# Shaping a minibinder for a LysR substrate-binding domain

A phenylalanine on a β-strand is the landmark of this site, where binder and target pair their backbones beside the target's helices. The target is a LysR substrate-binding domain-containing protein from Salipiger, and the binder has 63 residues. Every structure and effect described here is predicted, and none is measured.

Target sequence: MRILFVQKDASPARALRDGLCDLELGILRDTAPELKVQRLLTDHFVGVVRAGHPLAGQDITARDFAESDSIVSILHQPADFTHVVDRALAGIGLKRRRTFQVPSFLVALSMAQQSDLVAVVPQSYARMERRRMTALGLPGPEIFELPFDTGEIVISLIWHPRMDSDLANRWLRELVRECTRLVGQDEIAA

Starting binder: MFEVDVPFKPESINFEVEAEPVPDPGDPDGYLLEATVTNLNTGEVQDIVFPIFEDKRFILEKD

Here is the predicted structure of the unmutated complex.
Amino acid sequence: MRILFVQKDASPARALRDGLCDLELGILRDTAPELKVQRLLTDHFVGVVRAGHPLAGQDITARDFAESDSIVSILHQPADFTHVVDRALAGIGLKRRRTFQVPSFLVALSMAQQSDLVAVVPQSYARMERRRMTALGLPGPEIFELPFDTGEIVISLIWHPRMDSDLANRWLRELVRECTRLVGQDEIAA
Amino acid sequence: MFEVDVPFKPESINFEVEAEPVPDPGDPDGYLLEATVTNLNTGEVQDIVFPIFEDKRFILEKD
């Protein structure tokens, strides 16, 4: 057996329905009612700054955050995309003063650790980076809860009902579920 | 596209796994999972590296 990992497009329901893929892992979004969904992990966005940053260890207001220079990951987003952070800030009459655009959360984490910029990434990414830096004997990033609500991120498995009893698909679903449990234990218990 | 060969045949959900996340050099939004899978029926061991974050689809190519 071979497992191919391919990039998602904007139409996950069609890909599963048409048999173009056998399993999907990612953030739970709108999905077709016939598809099978198993929730694996709940996550949320956090703020990340370098060790020793002026905001580290502070009670940060939404205005303090909006007046900071921040990093936005916008890769693979439609042209009319509004980041959940900017929607939350707009709901309380605030706008980010200055933003710097990067292609990924990993780049955002790297830039935050080398600057005074504030990254916004899922907590799981921030914790993985902190663990990696600790293992290298280096100061890890400082992580803080955002002073406004951006909602939850739900990581899920999605598959078509025709694959329910397929042995290879079942094996893969169970493998991904166990691996996600081992990696995301800190978030699952919440 | 990322491909992993799984040389043993999935017979049942009877395995043990040890896993560690590593940065994904090919996916700017993610980590890869390095998983060591032991088939408890045969004792066979396989290393599997796969993405665990959004924007991933799995295609199973059977024999």

Each candidate is made from, and compared with, the reference: the best design so far. Substitutions always refer to the binder.

## The N-terminal strand and the loops

What happens with Val6Thr and Glu11Leu? Val6 pairs with target Met1 and touches Ile3, while Glu11 grazes target Leu167. The modelled interaction gets weaker, and no reliable pose emerges. Threonine's hydroxyl may suit these nonpolar neighbours poorly, but either substitution could be responsible.

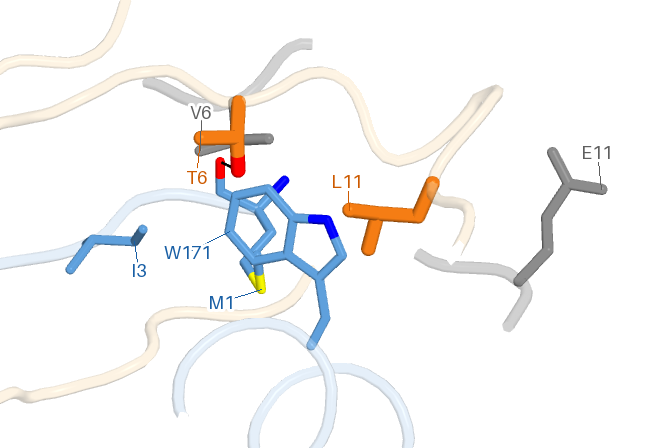
Val6Thr and Glu11Leu with target Met1, Ile3 and Trp171; old side chains are gray, new ones orange and target residues blue. Here and below, any dashes link polar atoms that lie close in one sampled model; the discussion ignores those that don't recur across predictions.

Does Pro28Ala matter, at a loop position without lasting target contact? Predicted binding is essentially unchanged. Alanine also stays clear of the target, which probably explains the indifference. Pro28 stays.

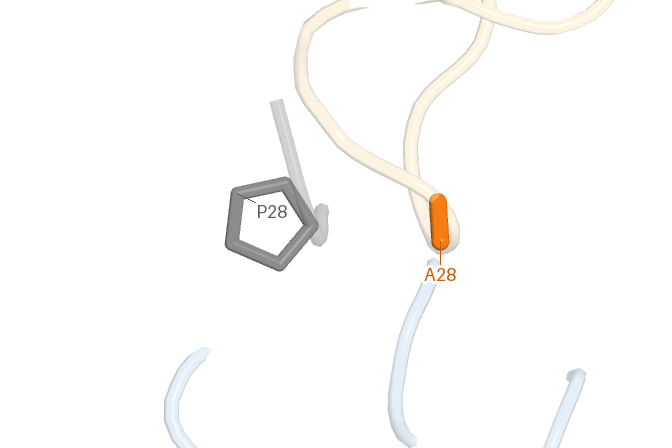
Pro28Ala, with the old binder laid onto the new pose and no target residue close enough to draw.

## The C-terminal strand and the flanking contacts

What do Glu61Asp and Lys62Phe do? Glu61 pairs with the backbone of target Arg2 and touches Leu4; Lys62 forms a salt bridge with target Asp166. This candidate is predicted to bind more tightly and becomes the reference. Asp61 keeps the pairing and adds a salt bridge to Arg2, while Phe62 rests against target Met1 and Ala168. Either the charge pairing or the nonpolar cover could supply the gain.

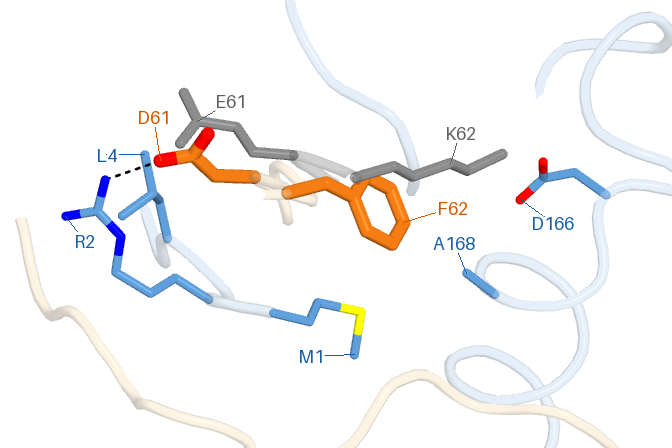
Glu61Asp and Lys62Phe with target Met1, Arg2, Leu4, Asp166 and Ala168.

How do Val6Trp and Arg57Asn fare? Val6 adjoins target Met1 and Ile3, and Arg57 pairs with target Val6 and forms salt bridges with Asp9 and Glu24. The modelled interaction gets much weaker, with no dependable pose. Tryptophan may crowd the strand, or asparagine may be too short to replace arginine's contacts.

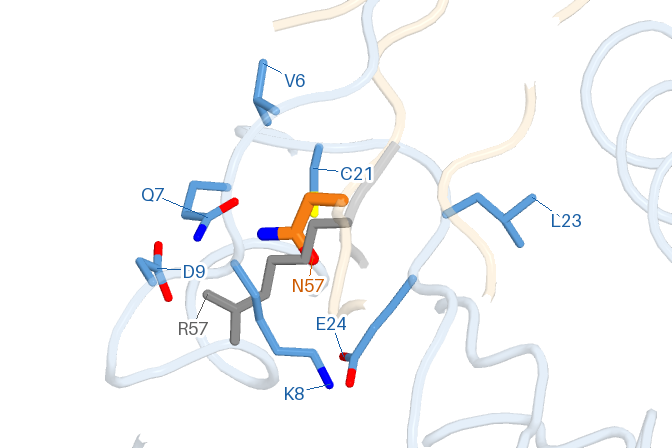
Arg57Asn with target Val6, Lys8, Asp9, Cys21 and Glu24.

What about Phe15Tyr with Asp55Glu? Phe15 lies against target Trp171, Glu174 and Leu175, and Asp55 forms a salt bridge with target Lys8. Much weaker binding is predicted, and the pose is uncertain. An added hydroxyl or a longer acid might disturb a close fit, though no contacts are available to confirm this.

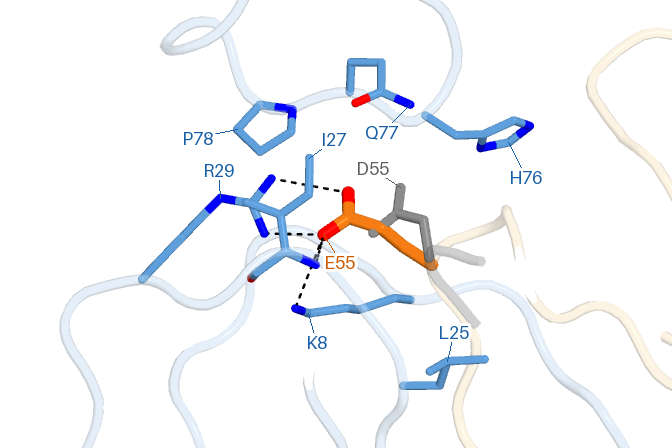
Asp55Glu with target Lys8, Ile27, Arg29 and His76.

What follows from Lys56Tyr, where lysine contributes only backbone pairing with target Leu25? The modelled interaction gets stronger, and Tyr56 is carried forward. It keeps the pairing and lays its ring against target Phe5. Since this substitution stands alone, the added aromatic contact is a likely cause.

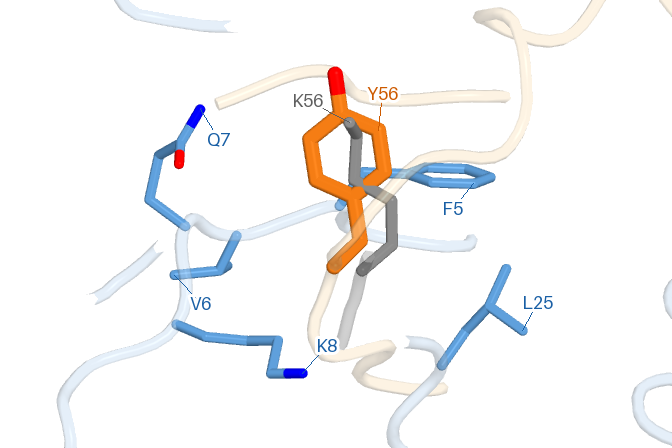
Lys56Tyr with target Phe5, Val6 and Leu25.

How does the binder respond to Phe2Tyr and Ile13Leu? Phe2 pairs with and touches target Phe5; Ile13 meets target Arg170 and Trp171. The candidate is predicted to bind more weakly. Both new residues keep the same partners, so their contacts leave the loss unexplained.

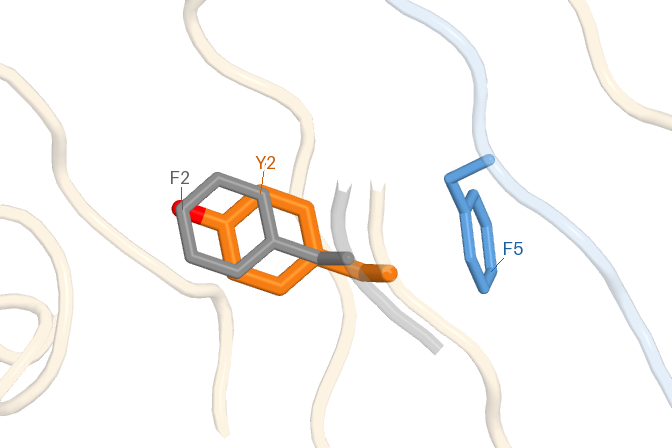
Phe2Tyr with target Phe5.

What comes of Arg57Gln and Phe58Ile? Arg57 reaches target Asp9 and Glu24, while Phe58 sits among target Ile3, Phe5, Leu23, Leu25, Leu172 and Val176. Tighter binding is predicted, and both substitutions join the reference. Gln57 gives up the salt bridges but hydrogen-bonds to Glu24. Ile58 retains Phe5 and Leu23, and both residues keep their backbone pairing. Isoleucine's preference for strands may help, although neither substitution is isolated.

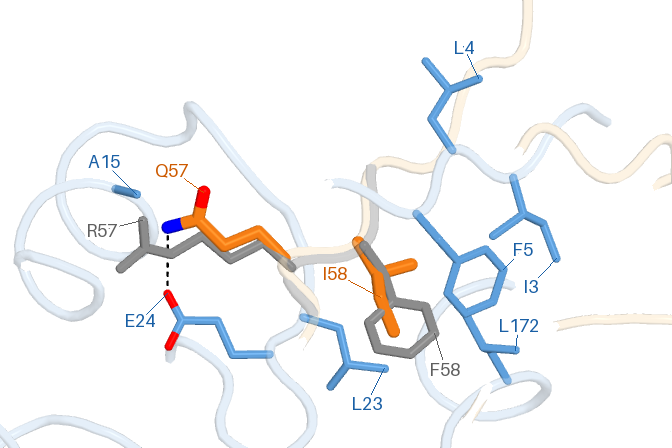
Arg57Gln and Phe58Ile with target Ile3, Phe5, Ala15, Leu23, Glu24 and Leu172.

## Side chains along the paired strands

What is the effect of Phe2Tyr with Leu60Ile? Phe2 now offers only backbone pairing to target Phe5, and Leu60 contacts target Ile3, Asp22, Ala168 and Asn169. The modelled interaction stays about as strong, so the reference stands. Tyr2 keeps the pairing, and Ile60 exchanges Ile3 for target Met1 and Leu172, plausibly an even trade.

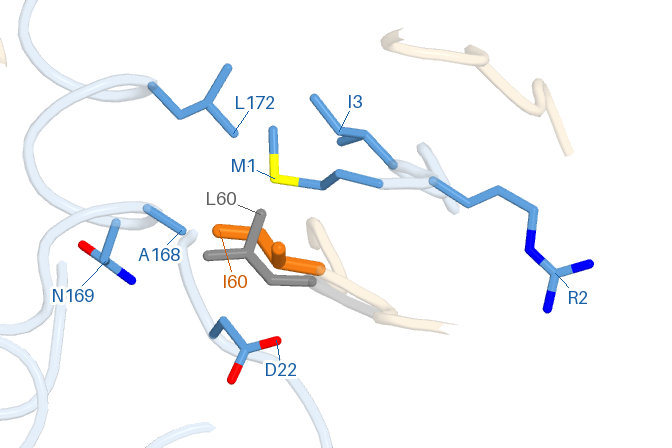
Leu60Ile with target Met1, Ile3, Asp22, Ala168, Asn169 and Leu172.

And Phe2Leu alone, at that same position paired with target Phe5? This candidate is predicted to bind far more weakly. Leucine preserves the pairing and even touches Phe5, so its direct contacts do not explain the drop. Elsewhere, binder Met1 loses target Leu4 and binder Val4 loses Phe5, suggesting that an aromatic ring helps position the strand.

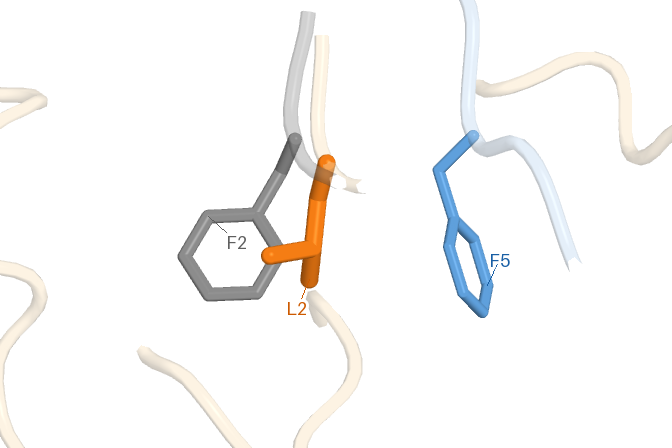
Phe2Leu with target Phe5.

Where do Val4Leu and Ile52Lys lead? Val4 pairs with target Ile3 and touches Phe5, and Ile52 leans on target Leu25. The modelled interaction gets weaker. Leu4 keeps valine's partners, while Lys52 meets target Leu106 instead, and binder Val6 loses side-chain contact with target Met1 and Ile3. A shifted strand or a charge amid nonpolar residues could be the cost.

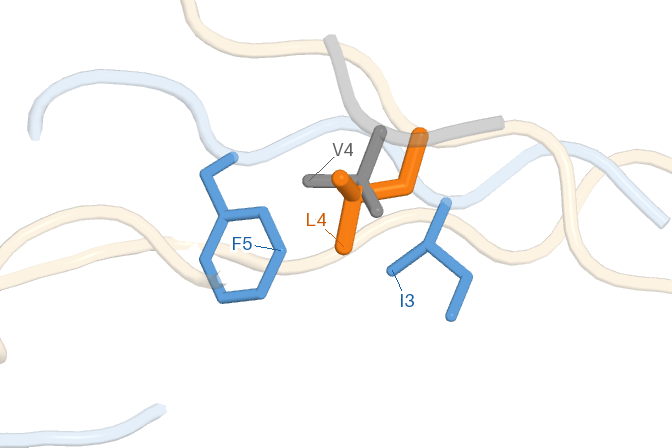
Val4Leu with target Ile3 and Phe5.

## The helix-facing surface and the chain ends

What changes with Tyr31Ala and Ala35Val? Tyr31 touches target Leu106 and Met128 and hydrogen-bonds to Glu129 and Arg132; Ala35 only brushes target Leu175 and Cys179. Predicted binding hardly moves, and neither is kept. Ala31 retains only Arg132, while Val35 sits more fully against Leu175 and Cys179. The effects may cancel, or both may be small.

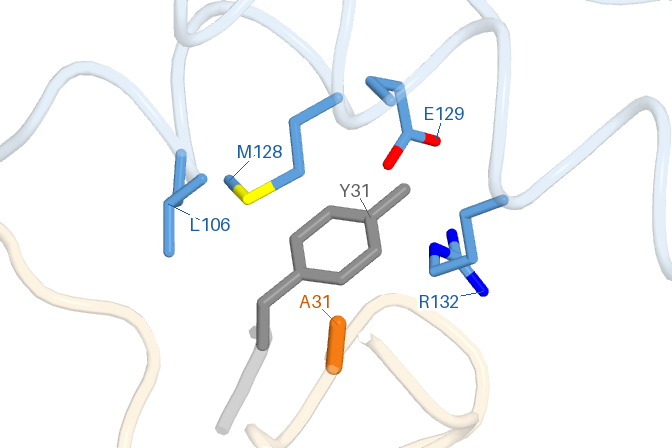
Tyr31Ala with target Leu106, Met128, Glu129 and Arg132.

How do Phe2Tyr and Phe62Lys compare with the reference? Phe2 pairs with target Phe5, and Phe62 covers target Met1 and Ala168. Weaker binding is predicted. Tyr2 adds contact with Phe5; Lys62 keeps Met1 and regains the salt bridge to target Asp166 but leaves Ala168. Nonpolar cover may be worth more than that bridge, though Tyr2 could also contribute.

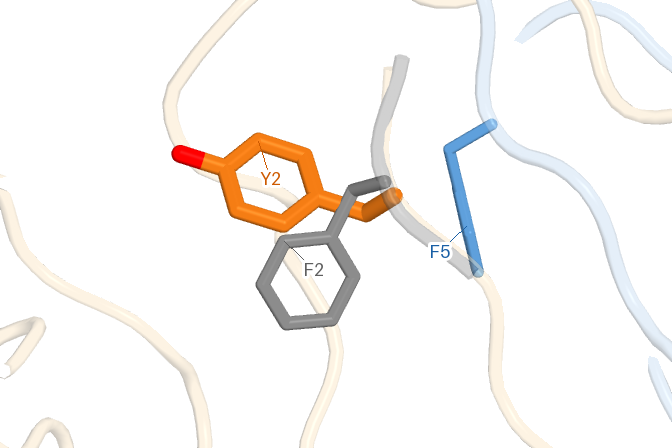
Phe2Tyr with target Phe5.

What results from Val4Ile and Leu60Gln? Val4 adjoins target Ile3 and Phe5, and Leu60 lies by target Ile3, Asp22, Ala168 and Asn169. The modelled interaction gets far weaker. Ile4 adds side-chain contact with Ile3, whereas Gln60 leaves it and hydrogen-bonds to target Asp166 and Asn169. Those bonds may not repay burying a polar amide, but Ile4 could share the blame.

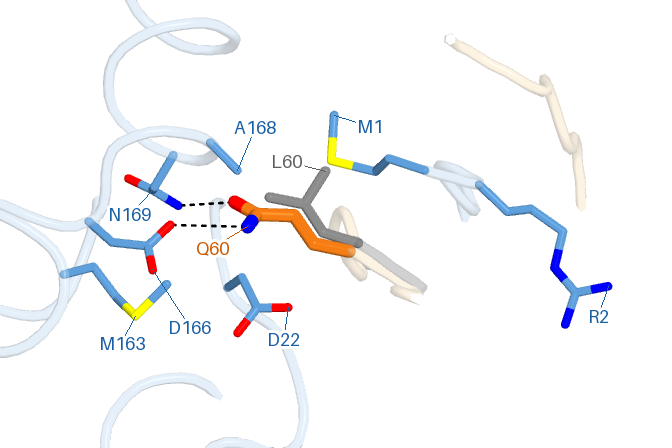
Leu60Gln with target Met1, Asp22, Asp166, Ala168 and Asn169.

What happens with Asp29Asn and Ile58Tyr? Asp29 hydrogen-bonds to target Ser110, and Ile58 touches target Phe5 and Leu23. The candidate is predicted to bind much more weakly. Asn29 keeps its bond, and Tyr58 extends to target Leu25, Leu172 and Val176. Phenylalanine reaches these in earlier designs too, so a buried hydroxyl is a likelier problem than size alone. The lost charge at binder position 29 may also matter.

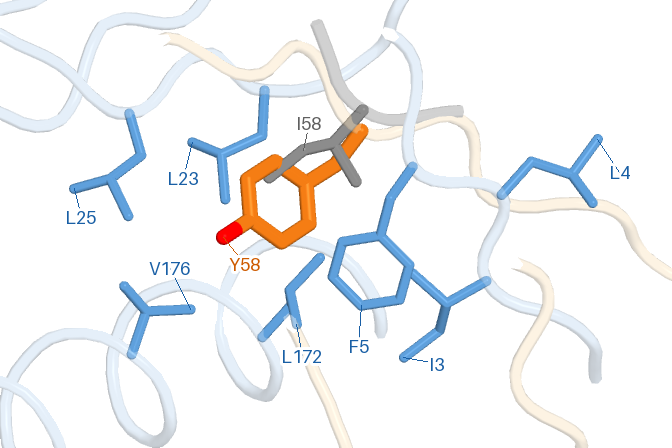
Ile58Tyr with target Phe5, Leu23, Leu25, Leu172 and Val176.

What do Met1Val and Pro23Phe bring? Binder Met1 touches target Leu4 and Val6, while Pro23 scarcely reaches target Arg132. The modelled interaction gets stronger, and both are kept. Val1 holds the same partners, and Phe23 lies against Arg132. An aromatic ring can attract arginine's positive charge, a plausible but unisolated source of the gain.

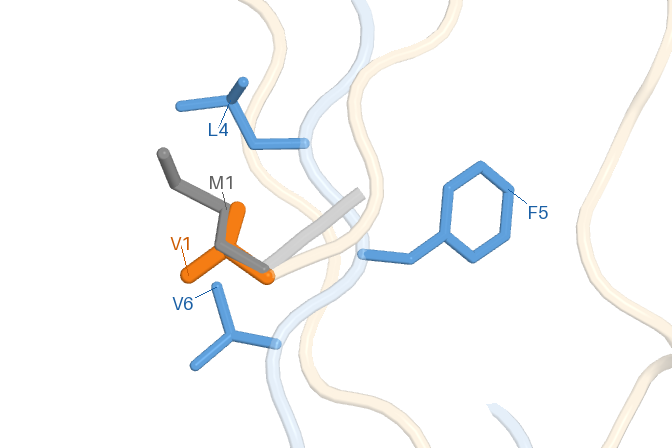
Met1Val with target Leu4, Phe5 and Val6.

## The interface as a whole

That candidate is the best overall. It carries Met1Val, Pro23Phe, Lys56Tyr, Arg57Gln, Phe58Ile, Glu61Asp and Lys62Phe, and is predicted to bind far more tightly than the start, with a confidently modelled interface.

Final binder: VFEVDVPFKPESINFEVEAEPVFDPGDPDGYLLEATVTNLNTGEVQDIVFPIFEDYQIILDFD

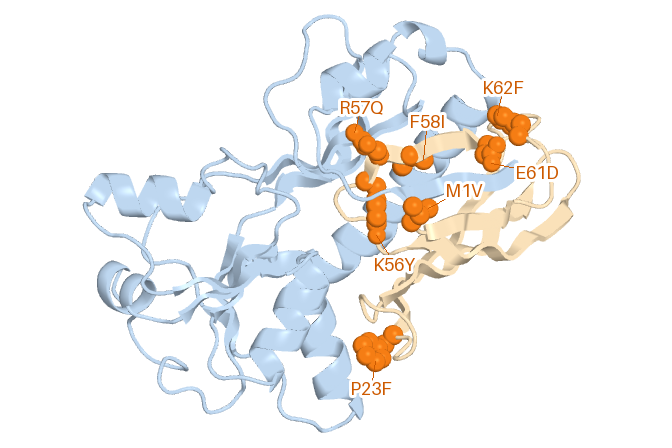
The final complex, with the target pale blue, the binder pale orange and side chains that differ from the start as orange spheres.

The predictions favor backbone pairing through binder positions 2, 4, 6 and 56 to 61, with nonpolar side chains around target Ile3 and Phe5. The clearest preferences are phenylalanine over leucine at binder position 2 and tyrosine over lysine at 56. Binder Phe15 and Phe50 remain against the helix bearing target Leu175.

On evidence from paired substitutions, the predictions also favor isoleucine at binder position 58, leucine or isoleucine at 60, glutamine at 57 beside target Glu24, aspartate at 61 beside target Arg2, and phenylalanine at 23 and 62. They caution against replacing binder Val4 or Val6, and against polar groups at 58 and 60, even when these add contacts.